Shaping a minibinder against a bacterial iron chaperone

The target was an iron chaperone from Bacillota, possibly a single domain of the full protein. Its binding site lay across several strands and their neighboring loops, with nonpolar side chains interspersed among polar and charged ones.

Target sequence: MSVVHDFLLDIVDPDNQQKMAALTTYVNEQFPNLVPVIKWNQLMYTDHDTFILGISLAKAHFALAPEAITINLKASDIKAAGYAYTDNIIKIKWNQDIKYDLLNEIISFNIVDKQDATTFFRK

The starting binder, 69 residues with three helices: EEEEEELEEQIDFLQDLLWSLMQGGFRDDSSFSSFFSSFSGGSSSSSSIEDIIQALVELIKRLDEAIEE

A model of the two together, with the target as the first chain:
């Protein structure tokens, strides 16, 4: 019945499904106040009605969408982790290790920076 | 293969565009409830941005299906 379970069912490859299950379990355990929702097949973690982190799926990779300012601030760390990124997404190939310290830093920054936010996405 | 890399680059670009459009179309929404109300069907019957977002989701899916396994 969980939103995260439904998201995982879209992942056909069982190894990729297990990797995303580990990622989403980590997020749930480390940030238990985040509320997951799905819109347009994207998983979105929210806190106090504001967007914290999105996840998009593809056959070759998944993408983390933490909003552009967070990517800009952490670009050196993202590059050091070996991930490609654009203005709005961080690309992680399924065969790459997930750098959980970086994931934690991204989520933690957004929670604190947006604690007084009045809009879902940053302006 | 070179063709798969090109498709992956297109998917990256389109996923970036998708997130940009979702953020741009709902940037001034005041709450989570306002965001989800936009897709409930009763309050936003003329929203072309939602149609564009959905079309982009479908396009990404079709390109992704073209990648060799």
């Amino acid at each position: 019945m969980s939103v995260v379970h439904d998201f995982l069912l879209d992942i056909v490859d069982p190894d990729n499904q297990q990797k995303m299950a580990a990622l989403t379990t980590y997020v749930n355990e480390q940030f238990p106040n985040l509320v997951p929702v799905i819109k347009w097949n994207q998983l979105m973690y929210t806190d106090h009605d504001t967007f914290i982190l999105g996840i998009s799926l593809a056959k070759a990779h998944f993408a983390l969408a933490p909003e552009a300012i967070t990517i800009n601030l952490k670009a050196s760390d993202i590059k050091a982790a070996g991930y490609a990124y654009t203005d709005n997404i961080i690309k992680i190939k399924w065969n790459q290790d997930i750098k959980y310290d970086l994931l934690n830093e991204i989520i933690s920054f957004n929670i604190v920076d947006k604690q007084d936010a009045t809009t879902f996405f940053r302006k | 293969e070179e063709e798969e890399e090109e498709l992956e680059e297109q998917i990256d670009f389109l996923q970036d565009l998708l997130w940009s459009l979702m953020q741009g179309g709902f940037r001034d929404d005041s709450s989570f409830s306002s965001f989800f109300s936009s897709f409930s069907g009763g309050s936003s019957s003329s929203s072309s941005i939602e149609d564009i977002i959905q079309a982009l989701v479908e396009l990404i899916k079709r390109l992704d299906e073209a990648i060799e396994e």

All structures and changes in binding described here came from a computational model, and none was observed in an experiment.

In the starting design, binder W19 on the first helix lay against target Q42, M44, F51, G54, A65 and I89 and hydrogen bonded to target S56. Nearby, binder Q15 and D16 made further hydrogen bonds. The second helix lay near target K39 and F120, and the third reached target W40 and K59. Substitutions are always numbered on the binder.

The first variant changed S to M at position 47, a loop residue with no lasting contact with the target. Predicted binding was about the same. The methionine also stayed clear of the target, which probably left its larger side chain nothing to contribute.

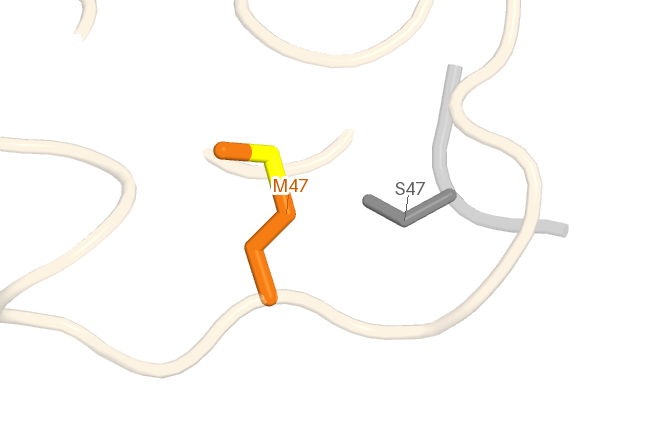
S to M at position 47, with no target residue near enough to draw; close-ups show old side chains in gray, new ones in orange and target residues in blue. The close-ups each come from a single predicted structure, whose polar contacts are dashed; the description keeps to bonds found in a majority of the models.

The next variant combined Q to A at position 23, R to K at 27, F to V at 35 and G to S at 42. Binder Q23 had touched target F121, R27 had held target R122 and K123, and F35 had rested against target K39, W40, M44, F120 and F121. G42 had been free. The variant ranked level with the start. The alanine still reached target F121, but the lysine only grazed the target and the valine and serine stayed away. Despite its broad contact, binder F35 seemed dispensable.

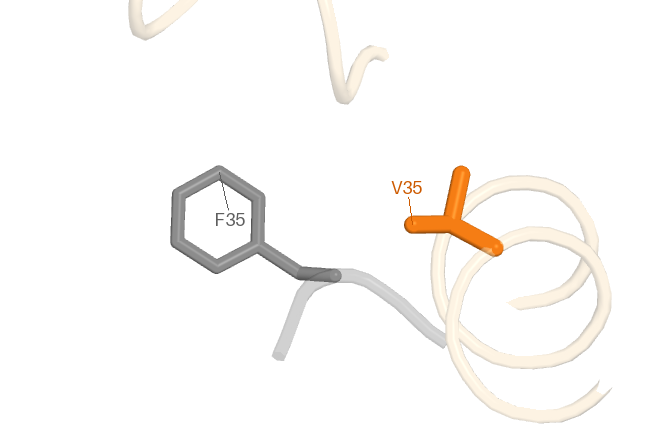
F to V at position 35, with no target residue within drawing range.

Then came E to S at position 8, W to N at 19, F to L at 35 and E to R at 50. Binder E8 had touched target A60, W19 had covered the strands, F35 had lain as before, and E50 had brushed target W40. This combination was predicted to weaken binding greatly, and the binder could not be placed reliably. Losing the tryptophan was the likeliest cause, since a small amide cannot cover the same nonpolar surface, although it was not tested alone.

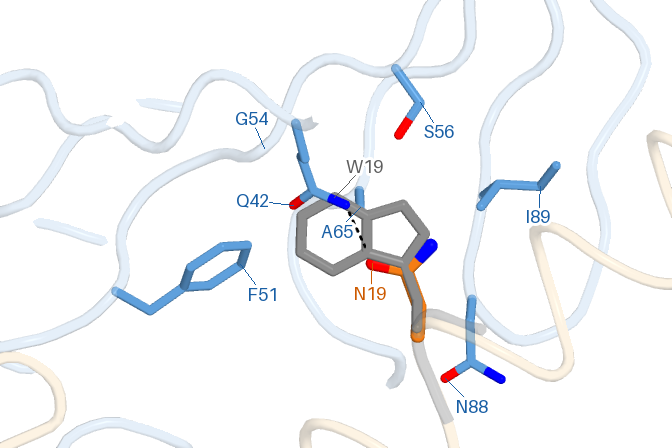
W to N at position 19, among target Q42, F51, G54, S56, A65 and I89.

On the second helix, F to Y at position 32 was paired with F to L at 36. Binder F32 had contacted target V37, D49 and F120, and F36 had contacted target V37 and K39. The pair was expected neither to help nor to hurt. The tyrosine kept target D49 and F120 while the leucine lost touch, again suggesting that this helix contributed little.

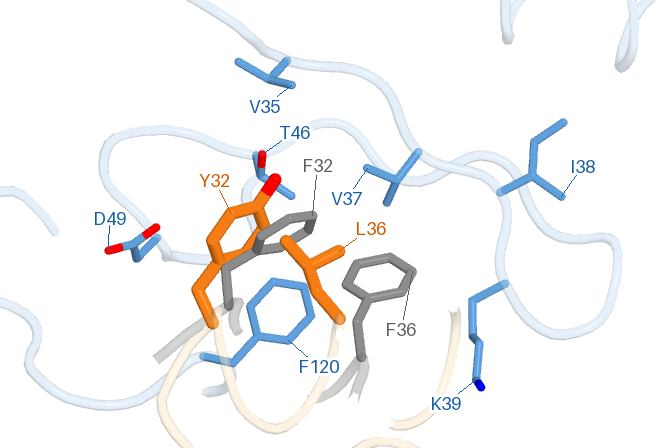
F to Y at position 32 and F to L at 36, near target V37, K39, D49 and F120.

Another variant changed D to P at position 29, a loop residue that had skimmed target F120, and F to N at 36, beside target V37 and K39. Its rank was essentially unchanged. The proline lay loosely by target T118 and T119, and the asparagine by target K39. Even a polar replacement for binder F36 was apparently tolerated.

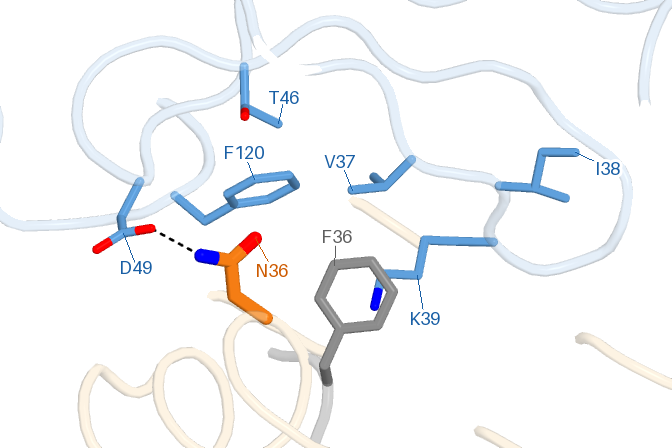
F to N at position 36, near target V37, K39 and F120.

With the starting design still in place, the first helix received D to F at position 12 and G to N at 24. Binder D12 had formed a salt bridge with target K91, and G24 had no regular partner. Predicted binding was stronger, and this variant became the best design so far. The phenylalanine spread across target H61, Y85, T86, I89 and K91, while the asparagine made no contact. The ring was the probable source of the gain: covering an isoleucine and the hydrocarbon part of a lysine can be worth more than an exposed salt bridge.

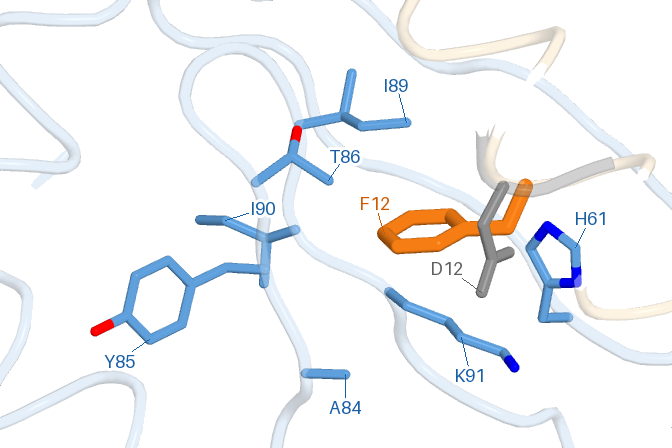
D to F at position 12, beside target H61, Y85, T86, I89 and K91.

That design then received F to L at position 12, Q to E at 23, F to M at 32 and F to L at 35. Binder F12 had filled its new patch, Q23 had hydrogen bonded to target N88 and touched F121, and F32 and F35 had both leaned on target F120 and its surroundings. Predicted binding hardly moved, and the substitutions were not kept. The leucine at 12 still covered target T86, I89 and K91, so an aromatic ring did not seem essential. The glutamate came close to the like charge of target E67, and both second-helix positions lost contacts.

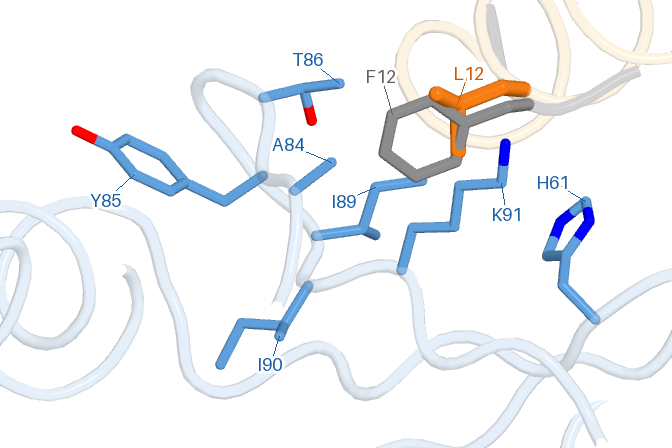
F to L at position 12, beside target T86, I89 and K91.

The following variant carried F to M at position 12, Q to M at 15, F to Y at 32 and S to D at 38. Binder F12 had covered target I89, Q15 had hydrogen bonded to target H61 and the backbone of L57, F32 had touched target F120, and S38 had been free. It ranked far lower, with no dependable placement on the target. Because tyrosine at 32 and a flexible nonpolar residue at 12 had been tolerated, suspicion fell mainly on position 15, where methionine could not reproduce the amide's hydrogen bonds.

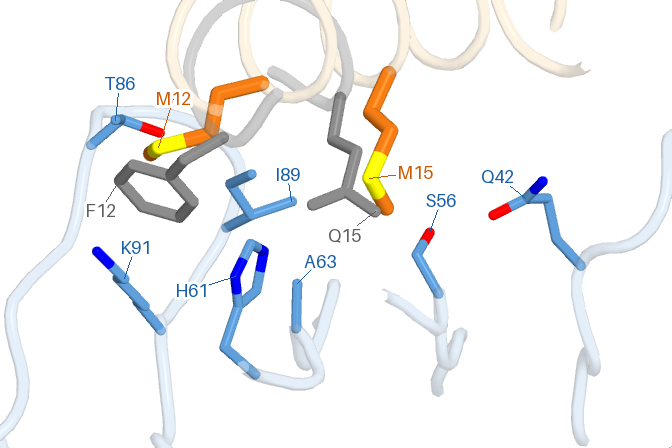
F to M at position 12 and Q to M at 15, near target S56, H61, I89 and K91.

Next were E to S at position 9, F to N at 12, L to E at 18 and S to A at 20. Binder E9 had been clear of the target, F12 had occupied the patch around target I89, L18 had touched target Q42, and S20 had grazed target N88. The set was expected to hurt binding. Although the glutamate hydrogen bonded to target Q42 and positions 9 and 20 changed little, the asparagine only skimmed the patch. This fitted a preference for nonpolar bulk at 12.

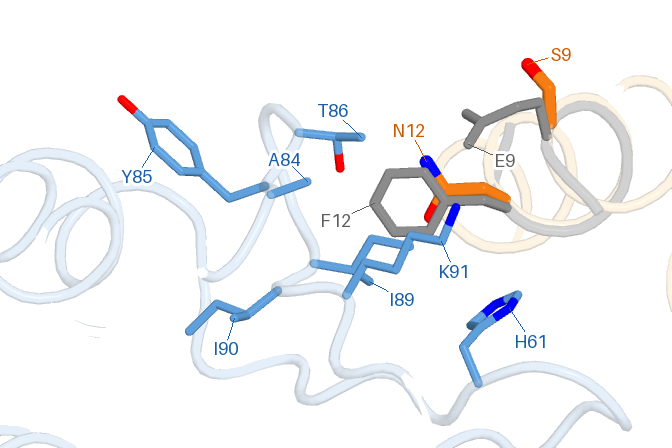
F to N at position 12 and E to S at 9, with target H61, T86, I89 and K91.

A further variant made E to R at position 8, S to R at 31, S to L at 37 and V to L at 57. Binder E8 had touched target A60, S31 had brushed target T118, S37 had been free, and V57 had met target W40. It ranked higher and became the best design so far. R8 kept the contact with target A60, and positions 31 and 37 lay off the target. Binder L57 rested on target W40, which also gained a hydrogen bond from binder E50. A better fit around that tryptophan was plausible, but no single substitution could be credited.

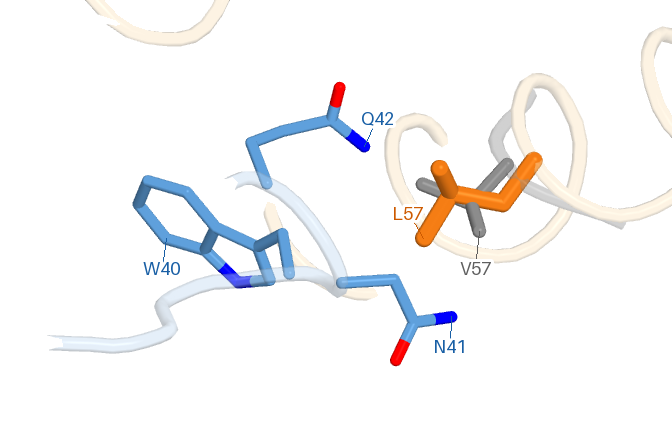
V to L at position 57, near target W40, N41 and Q42.

From there, a variant introduced F to Y at position 12, L to F at 18, E to D at 65 and E to K at 69. Binder F12 had covered target Y85, T86, I89 and K91, while L18 and E65 had lightly met target Q42 and K59, respectively. E69 had touched target K59, close to the like charge of D13. Predicted binding was much weaker, despite a new salt bridge between binder K69 and target D13. The tyrosine touched only target H61 and K91, and the aspartate stayed peripheral. Binder F18 reached target W40 and Q42, while binder M22 lost both, along with target M44. A poorly accommodated hydroxyl at 12 or displacement of the methionine may have been responsible.

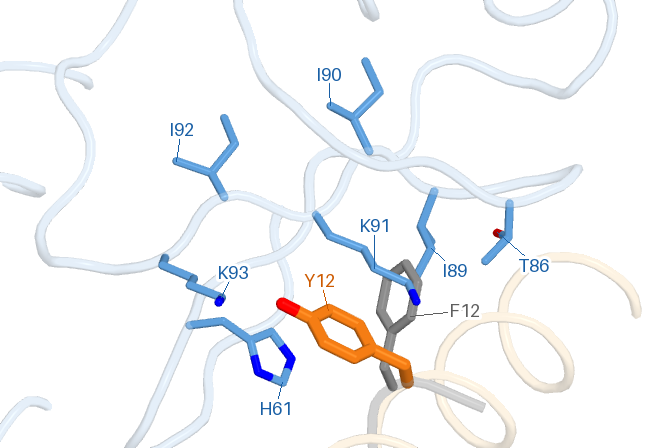
F to Y at position 12, near target H61, T86, I89 and K91.

A single substitution followed, M to Y at position 22, where the methionine had nestled against target W40, Q42 and M44. This was expected to hurt badly, and the model found no convincing arrangement for the complex. A rigid, wider ring with a polar tip probably could not fit where the flexible methionine had.

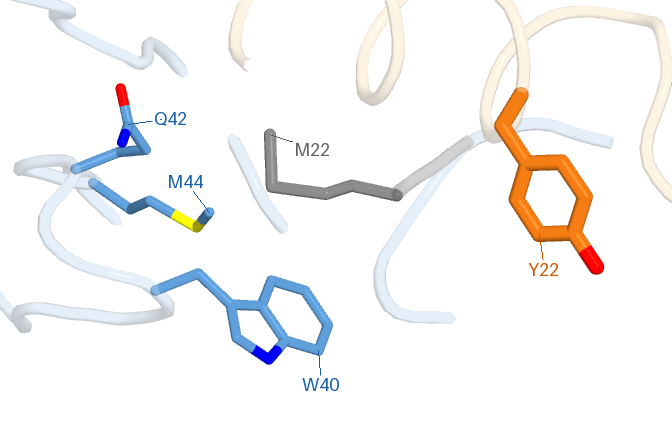
M to Y at position 22, beside target W40, Q42 and M44.

The next pair was Q to F at position 15 and D to S at 16. Binder Q15 had hydrogen bonded to target L57 and H61, and D16 to target T86 and N88. The variant ranked far lower, and its position on the target was uncertain. Phenylalanine cannot make the glutamine's bonds, and serine may have been too short to replace the aspartate. Either loss could have mattered.

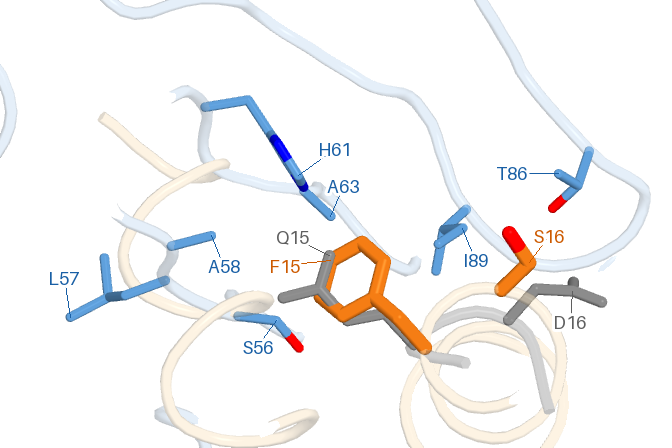
Q to F at position 15 and D to S at 16, near target L57, H61, T86 and I89.

Another variant combined F to W at position 12, I to N at 53, L to H at 57 and D to A at 64. Binder F12 had covered the I89 patch of the target, I53 and L57 had lain against target W40, and D64 had touched target A58 and hydrogen bonded to the backbone of K59. Predicted binding weakened sharply, leaving no trustworthy model of the complex. Crowding at 12, polar groups against target W40 and the lost hydrogen bond were all possible causes.

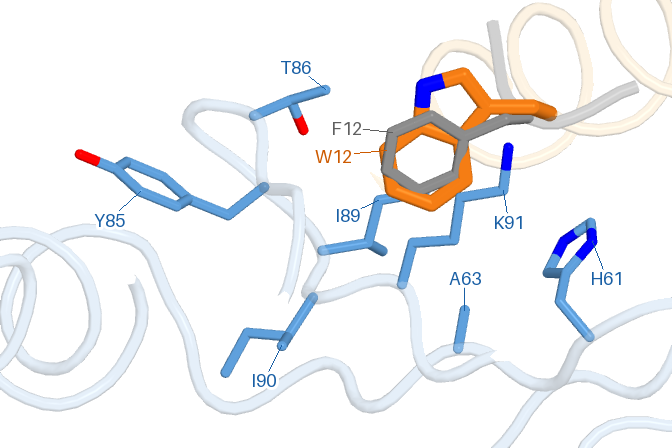
F to W at position 12, among target H61, Y85, T86, I89 and K91.

Then Q to A at position 23 was tried with E to S at 65. Binder Q23 had hydrogen bonded to target N88 and touched F121, and E65 had grazed target K59. No appreciable change in binding was predicted, and neither substitution was retained. The alanine kept target F121 and the serine remained marginal, so the hydrogen bond from position 23 appeared optional.

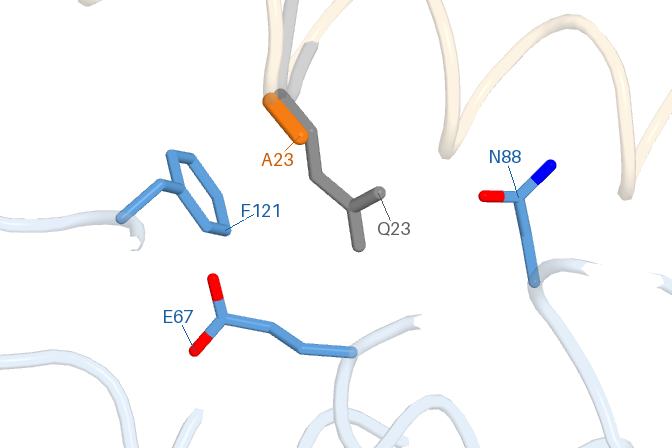
Q to A at position 23, near target E67, N88 and F121.

At the binder's amino terminus, a variant changed E to S at position 1, which had been clear of the target. The substitution was predicted to strengthen binding and was kept. The serine made no contact either, so the contacts did not explain the gain.

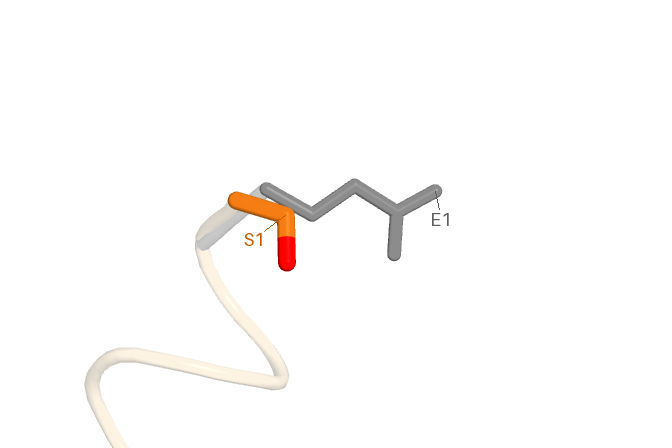
E to S at position 1, with no target residue close enough to show.

That variant was the best overall. It ranked far higher than the start, with a confidently modelled interface, and carried the new residues S1, R8, F12, N24, R31, L37 and L57.

Final sequence: SEEEEELREQIFFLQDLLWSLMQNGFRDDSRFSSFFLSFSGGSSSSSSIEDIIQALLELIKRLDEAIEE

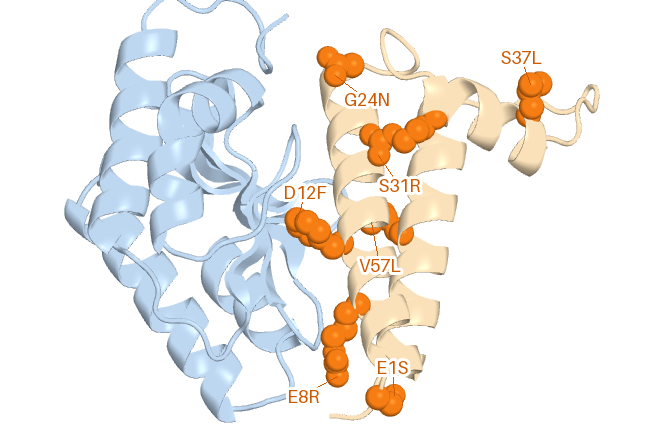
The final complex, with the target in pale blue, the binder in pale orange and side chains that differ from the start as orange spheres.

Taken together, the predictions favored an interface carried mainly by the binder's first helix. They favored tryptophan at 19 over the target's strands, methionine at 22 against target W40 and M44, and phenylalanine or leucine at 12 over target I89 and K91. Beside these, they supported keeping binder Q15 and D16 for hydrogen bonds. On the third helix, they supported nonpolar residues at 53 and 57 against target W40 and aspartate at 64 by target K59. Position 23 and the second helix's phenylalanines tolerated change.

The clearest thing to avoid was tyrosine at 22. With less certainty, because the substitutions came in groups, the predictions also disfavored a small polar residue at 19, nonpolar residues at 15, and polar or larger side chains in place of phenylalanine at 12.